# Side-chain changes in a minibinder against a DUF4351 protein

Target, a DUF4351 domain-containing protein from Mycobacteriales: MTTAERIEARGEARGEARGLATALLQVLTFKFGRPPAWVANQVRLAPAAQVVEWTTLALSSATLEDVFTEPVVEGSASG

Starting design, an 85-residue minibinder: MSRREEIRRIIRELRREVERLLRLLDRSPGASAAERRLLLRIFYFFLRQFREALRSEDGDIRRVRRIARIFRLILRAFRRVFRRR

In silico complex, binder last:
Amino acid sequence: MTTAERIEARGEARGEARGLATALLQVLTFKFGRPPAWVANQVRLAPAAQVVEWTTLALSSATLEDVFTEPVVEGSASG
Amino acid sequence: MSRREEIRRIIRELRREVERLLRLLDRSPGASAAERRLLLRIFYFFLRQFREALRSEDGDIRRVRRIARIFRLILRAFRRVFRRR
């Protein structure tokens, strides 16, 4: 696989991940109402596989909190 | 096959997939009107995406194929949930 092919494949994967994130956020909005910013941030940063799993959970869950847990204080993350 | 013909074919195929899911939902015990509405709202969200892709970039087939792949992954998630019932 050439360098150009690797770059193109990476770009396509990022486009797919962003598209999945957008779709999940729309699913969450339709089902639970507009998600809080921290949920949107998690979804947009996650790999595609994680977004697919969250989509399955969202469809079978009663609340947004069944799918997403708010992160603990950020002081432990180096910044 | 022209790019526009391919896009129309993709939309028809996805519509048929949605119709199959609606039939599965209608046969499932405990199926709810809310789940039916959610599937339809998501379907129409994706139809808008296809229309925008056709207008904004002169039939950008790569973008359409990506959007279709994403929608099929979402439909697979629906199928998994409906089958578990």
């Amino acid at each position: 696989m050439t360098t150009a092919e690797r770059i193109e494949a990476r770009g396509e994967a990022r486009g797919e991940a962003r598209g999945l994130a957008t779709a999940l956020l729309q699913v969450l909005t339709f089902k639970f109402g507009r998600p809080p910013a921290w949920v949107a941030n998690q979804v947009r940063l996650a790999p595609a596989a994680q977004v697919v799993e969250w989509t399955t959970l969202a469809l079978s869950s009663a609340t947004l909190e069944d799918v997403f847990t708010e992160p603990v204080v950020e002081g432990s993350a180096s910044g | 096959m022209s790019r526009r013909e391919e896009i129309r074919r993709i939309i028809r195929e996805l519509r048929r997939e949605v119709e199959r899911l609606l039939r599965l939902l209608d046969r499932s015990p405990g199926a709810s009107a809310a789940e039916r509405r959610l599937l339809l709202r998501i379907f129409y969200f994706f139809l808008r995406q296809f229309r925008e892709a056709l207008r904004s970039e002169d039939g950008d087939i790569r973008r359409v194929r990506r959007i279709a792949r994403i929608f099929r992954l979402i439909l697979r998630a629906f199928r998994r949930v409906f089958r578990r019932r």

The site lay on target helices. Binder helix 2 covered target A23, Q26, V27, F30 and K31. Binder helix 3 ran from the target's acidic E8 and E16, across G15, G19 and L20, to T55, T56, L59 and S60.

All structures and binding outcomes here were computed, not measured. Each variant was made from the best design so far and compared with it.

## F78I + R80E

Binder F78 rested against target L59, and binder R80 grazed target T56. This variant was predicted to bind far less tightly than the starting design and was dropped. It could not be placed reliably on the target. Losing the aromatic ring or reversing the charge may have been responsible.

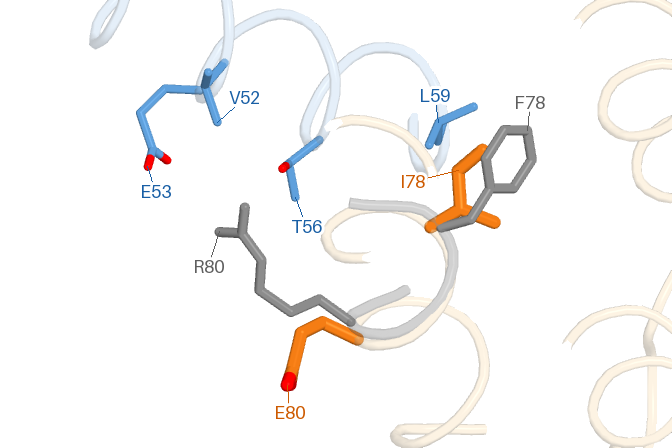
F78I + R80E overlaid on the earlier pose near target V52, E53, T56 and L59, with old side chains gray, new ones orange and target residues blue. The close-ups each come from a single predicted structure, whose polar contacts are dashed; the discussion ignores those that don't recur across predictions.

## R69S + A77Y

Binder R69 formed a salt bridge with target E16, and binder A77 sat against target T56. With these changes, the modelled interaction was strongly disfavoured, and neither was kept. No dependable pose emerged. Serine cannot form a salt bridge, and tyrosine may have been too large for the alanine's space.

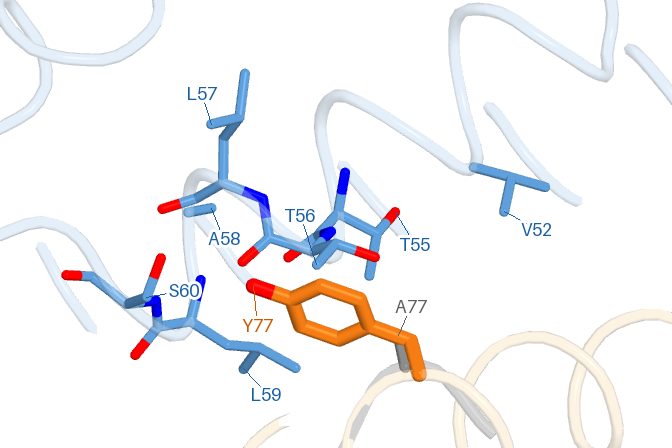
A77Y overlaid on the earlier pose, near target T55, T56 and L59.

## F45K + A77N

Binder F45 lay against target Q26 and F30, and binder A77 against target T56. Compared with the starting design, predicted binding was much weaker, so the variant was discarded. Its placement was uncertain. Both changes put polar groups where nonpolar ones had met the target, which plausibly made burial more costly.

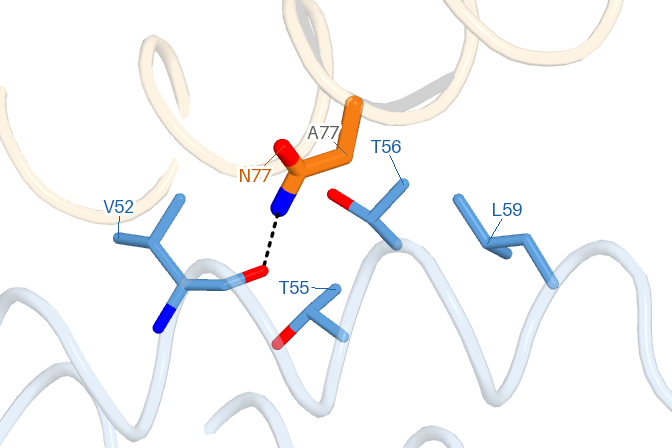
A77N with target V52, T55, T56 and L59.

## A77K + R84M

Binder A77 touched target T56, whereas binder R84 had no consistent partner. The pair amounted to a large downgrade in predicted binding and was set aside. No clear binding mode was found. A77K was the likelier cause, since it put a long, charged side chain into the interface, but it was not tested alone.

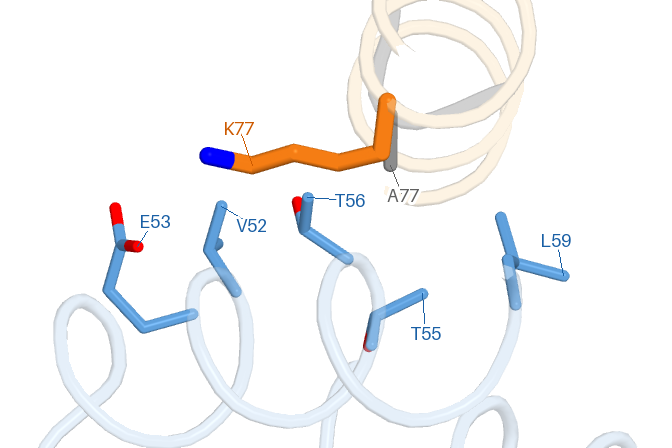
A77K overlaid on the earlier pose, near target E53, T55, T56 and L59.

## R66F + I70W

Binder R66 lay along target G15 and E16, and binder I70 fitted against target E16, G19 and L20. The variant was predicted to bind far less tightly, leaving the starting design in place. Its pose was unresolved. Glycines let a neighbouring helix approach closely, and bulky rings may have prevented that approach.

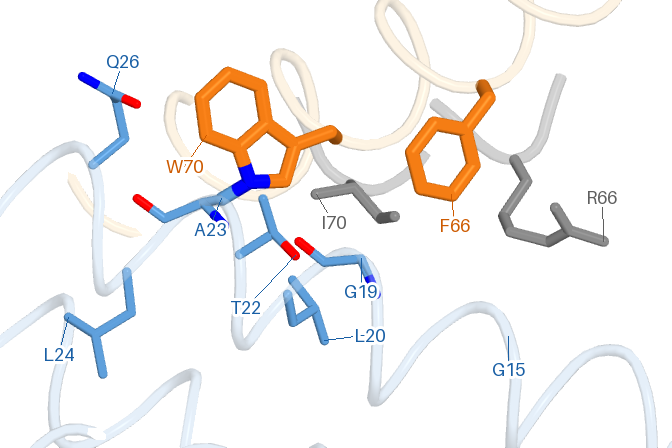
R66F + I70W with target G15, G19, L20 and A23.

## R69H + L73A

Binder R69 paired with target E16, and binder L73 leaned on target L20. The computed interaction was strongly disfavoured under these changes, which were dropped. No reliable contacts could be assigned. Histidine is shorter than arginine and mostly neutral, while alanine offers less hydrophobic surface than leucine, so either could have hurt.

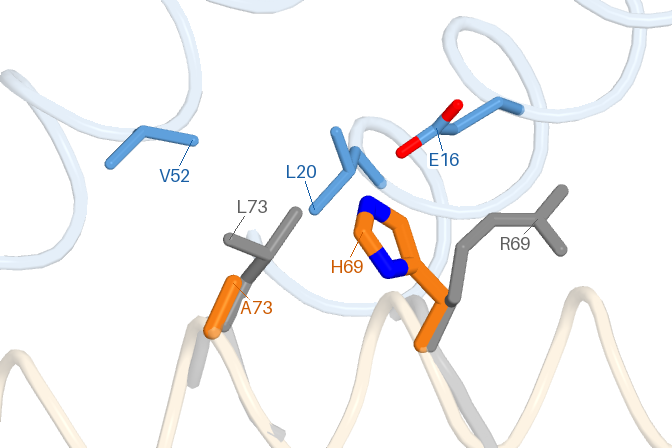
R69H + L73A overlaid on the earlier pose, near target E16, L20 and V52.

## R69K + R80E

These changes replaced the binder arginines that bridged to target E16 and brushed target T56. Against the starting design, predicted binding was much weaker, and the variant was not kept. It had no trustworthy pose. Lysine preserved the charge at binder position 69, so the cause may have been the loss of arginine's geometry there, the charge reversal at 80, or both.

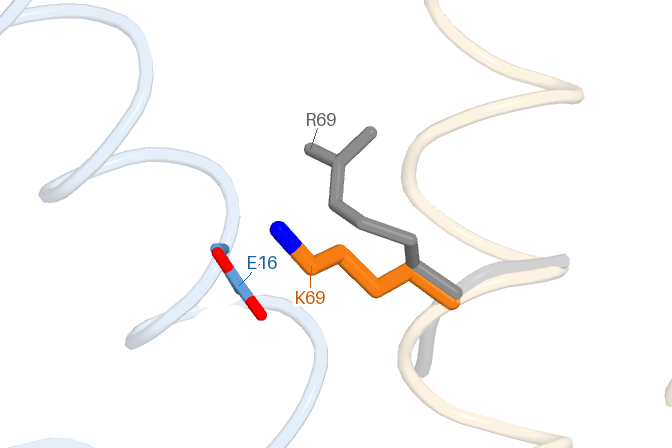
R69K overlaid on the earlier pose, beside target E16.

## I42Q + S56E

Binder I42 nestled against target V27 and F30, while binder S56, in a loop, made no lasting contact. This was a large downgrade in modelled binding and was discarded. Binder Q42 reached only target V27. Binder F45 also lost target F30, and binder R66 lost target E16. The longer, polar glutamine may have unsettled the hydrophobic patch, though the loop change could have contributed.

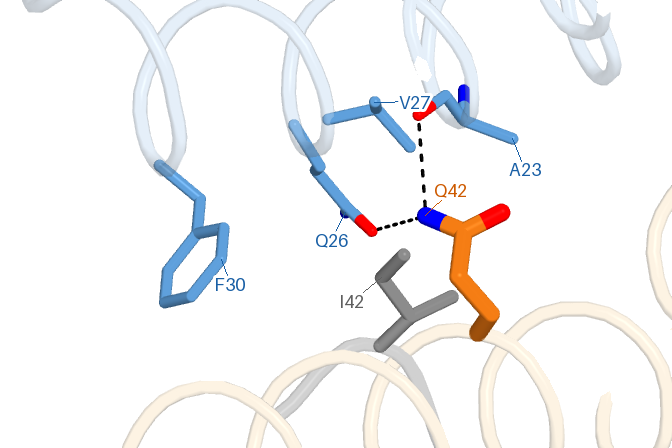
I42Q with target A23, Q26, V27 and F30.

## R36E + I74V

Binder R36, in helix 2, had no regular target contact, and binder I74 pressed against target T55. The variant was predicted to bind more tightly than the starting design and became the best design so far.

Binder E36 remained without a partner, and binder V74 only grazed target A23 and L59. Binder R69 gained a salt bridge to target E12. The smaller valine may have let helix 3 settle differently, but the contacts did not establish which change helped.

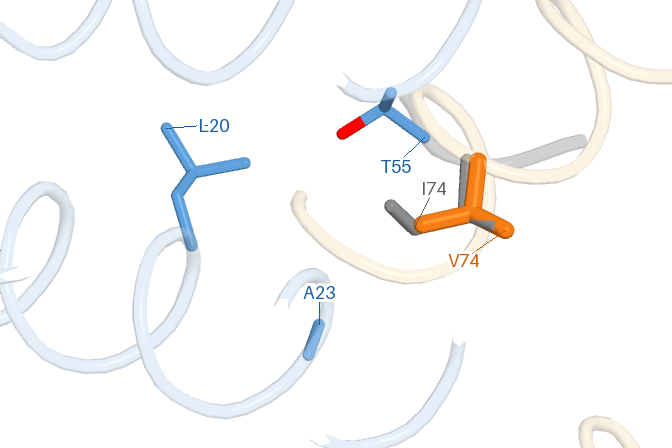
I74V with target L20, A23 and T55.

## I42T + F45W

In the design carrying R36E + I74V, binder I42 touched target V27 and F30, and binder F45 touched target Q26 and F30. Under the new changes, the predicted interaction was favoured, and both were carried forward.

Binder T42 only skimmed target V27 and F30. Binder W45 kept the phenylalanine's partners, extended to target T22 and A23, and hydrogen-bonded to target Q26. Tryptophan's larger ring and NH donor plausibly suited this partly polar surface. The small threonine may have made room for it, although neither change was tested separately.

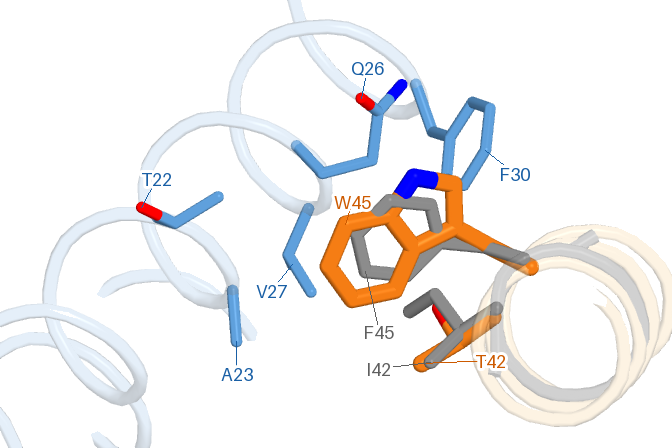
I42T + F45W with target T22, A23, Q26, V27 and F30.

## R20E + L73V

Binder R20, in helix 1, had no persistent contact, and binder L73 rested on target L20. The pair was roughly neutral for predicted binding, so the best design so far stayed unchanged. Binder E20 found no partner, while binder V73 kept target L20 and also met target V52. A shorter branched hydrophobic residue apparently sufficed here.

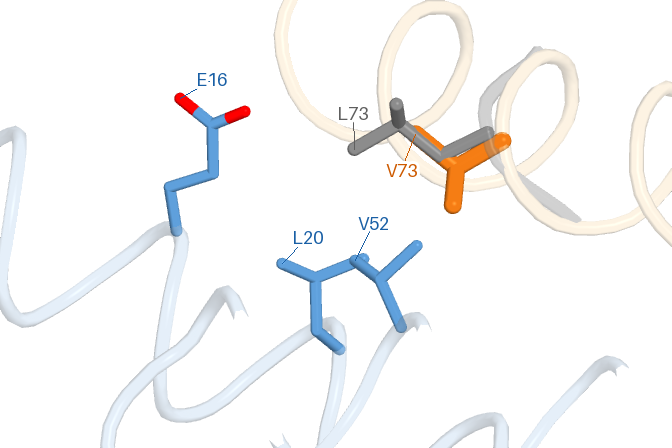
L73V with target E16, L20 and V52.

## R48Q + R80K

Binder R48, in helix 2, made no stable contact. By this stage, binder R80 formed a salt bridge with target E53 and a hydrogen bond to target T56. The variant was predicted to bind about as tightly as the best design so far and was not adopted. Binder Q48 stayed unengaged, and binder K80 merely brushed target T56. Arginine's specific bonds therefore seemed dispensable, at least with the positive charge retained.

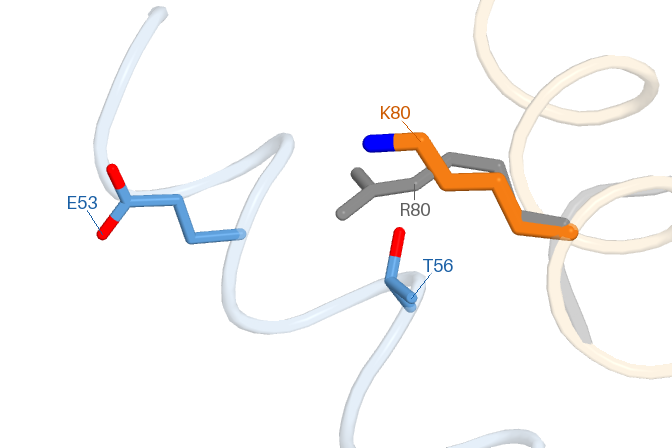
R80K with target E53 and T56.

## R69G + F78L

Binder R69 bridged to target E16, and binder F78 covered target L59. The modelled interaction was strongly disfavoured with these changes, and they were dropped. The binder took a different pose, in which its G69 had no consistent contact and its L78 lightly touched target L20. Anchors at separate points along helix 3 were probably lost, and glycine may also have destabilised the helix.

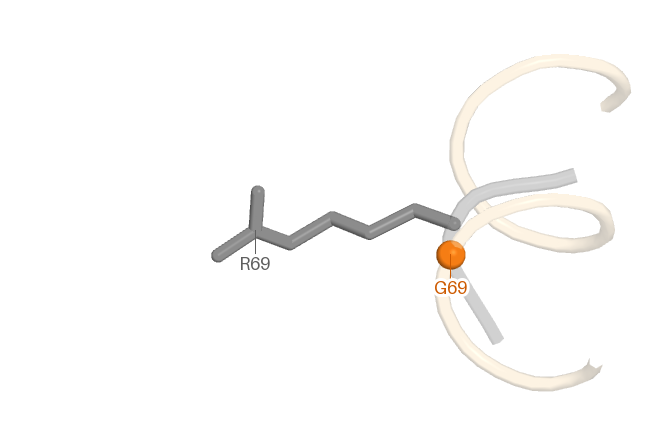
R69G with the earlier binder overlaid on the variant's pose and no target residue near enough to draw.

## R41I + R69Y

Binder R41 lay against target F30, and binder R69 paired with target E16. Relative to the best design so far, expected binding was much weaker, and the variant was set aside. It could not be positioned with confidence. Tyrosine's lack of positive charge was a plausible cause, but isoleucine may also have lacked the reach to cover target F30.

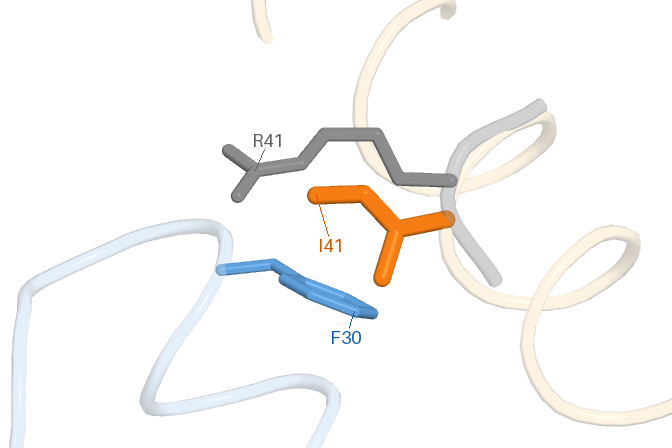
R41I overlaid on the earlier pose, beside target F30.

## R41W + W45G

Binder R41 touched target F30. Binder W45 spanned target T22, A23, Q26 and F30, with a hydrogen bond to that glutamine. The changes were a large downgrade in predicted binding and were not kept.

Binder W41 still met target F30, but binder G45 made no lasting contact. Binder L38 gained target V27 and lost target K31. Removing the ring at binder position 45 probably left a gap that a tryptophan one turn away could not fill.

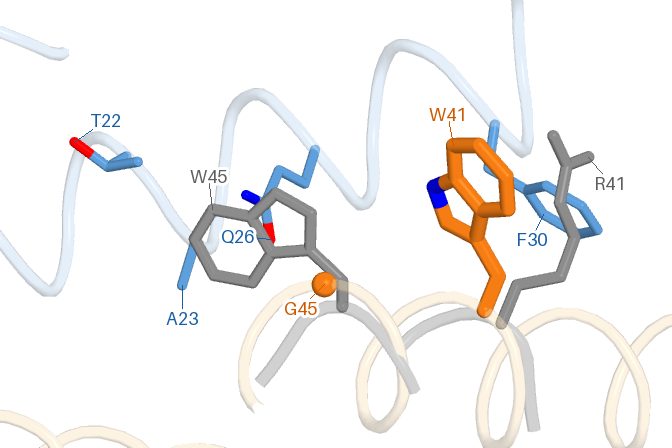
R41W + W45G with target T22, A23, Q26 and F30.

## R66L + A77T

Binder R66 ran along target G15 and E16, and binder A77 was tucked against target T55 and T56. The variant was predicted to bind far less tightly than the best design so far and was discarded. No convincing pose resulted. Even threonine may have crowded the alanine's space, while leucine removed a positive charge near target E16.

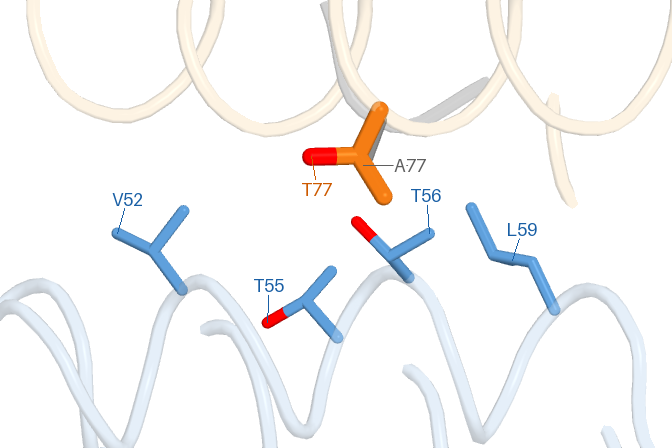
A77T overlaid on the earlier pose, near target V52, T55, T56 and L59.

## R66Q + R80E

Binder R66 contacted target G15 and E16, and binder R80 bonded to target E53 and T56. Under this variant, the computed interaction was strongly disfavoured, and neither change was adopted. Its placement was unreliable. Both changes removed positive charge beside target glutamates, and binder E80 may have been repelled by target E53.

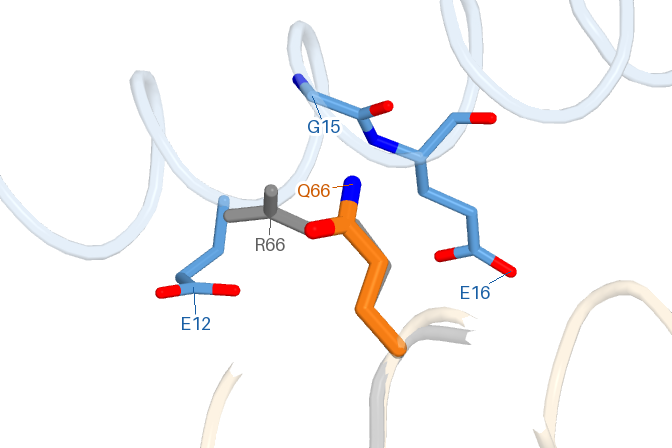
R66Q overlaid on the earlier pose, near target E12, G15 and E16.

## R36E + I42T + F45W + I74V

The overall best design carried these four changes and was predicted to bind far better than the starting design, with a confidently modelled interface.

Final design: MSRREEIRRIIRELRREVERLLRLLDRSPGASAAEERLLLRTFYWFLRQFREALRSEDGDIRRVRRIARIFRLVLRAFRRVFRRR

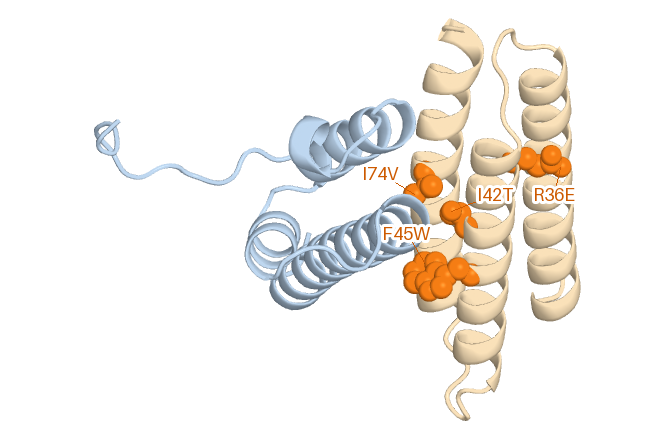
The whole final complex, with the target pale blue, the binder pale orange and the side chains of R36E + I42T + F45W + I74V as orange spheres.

## What this target wants from a binder

On binder helix 2, the predictions favoured a large aromatic residue at position 45, with tryptophan covering target T22, A23 and F30 and hydrogen-bonding to target Q26. Threonine at binder position 42 accompanied it, while binder L38 and R41 also lay against target F30.

On helix 3, they favoured positive charge facing the target's glutamates: binder R62 at target E8, binder R66 and R69 at target E16, and arginine or lysine at binder position 80, near target E53. Binder I70 and leucine or valine at 73 provided hydrophobic cover for target L20, as binder F78 and V81 did for target L59. The best design had compact residues between these, valine at 74 and alanine at 77.

The predictions argued against enlarging binder A77, replacing binder R66, R69 or F78, putting glutamate at 80, or removing the ring at 45. Variants containing I42Q, I70W or L73A also fared far worse. Because every change was made as part of a pair, these preferences were inferences, best supported at binder positions 66, 69 and 77, where several different replacements all accompanied large predicted losses.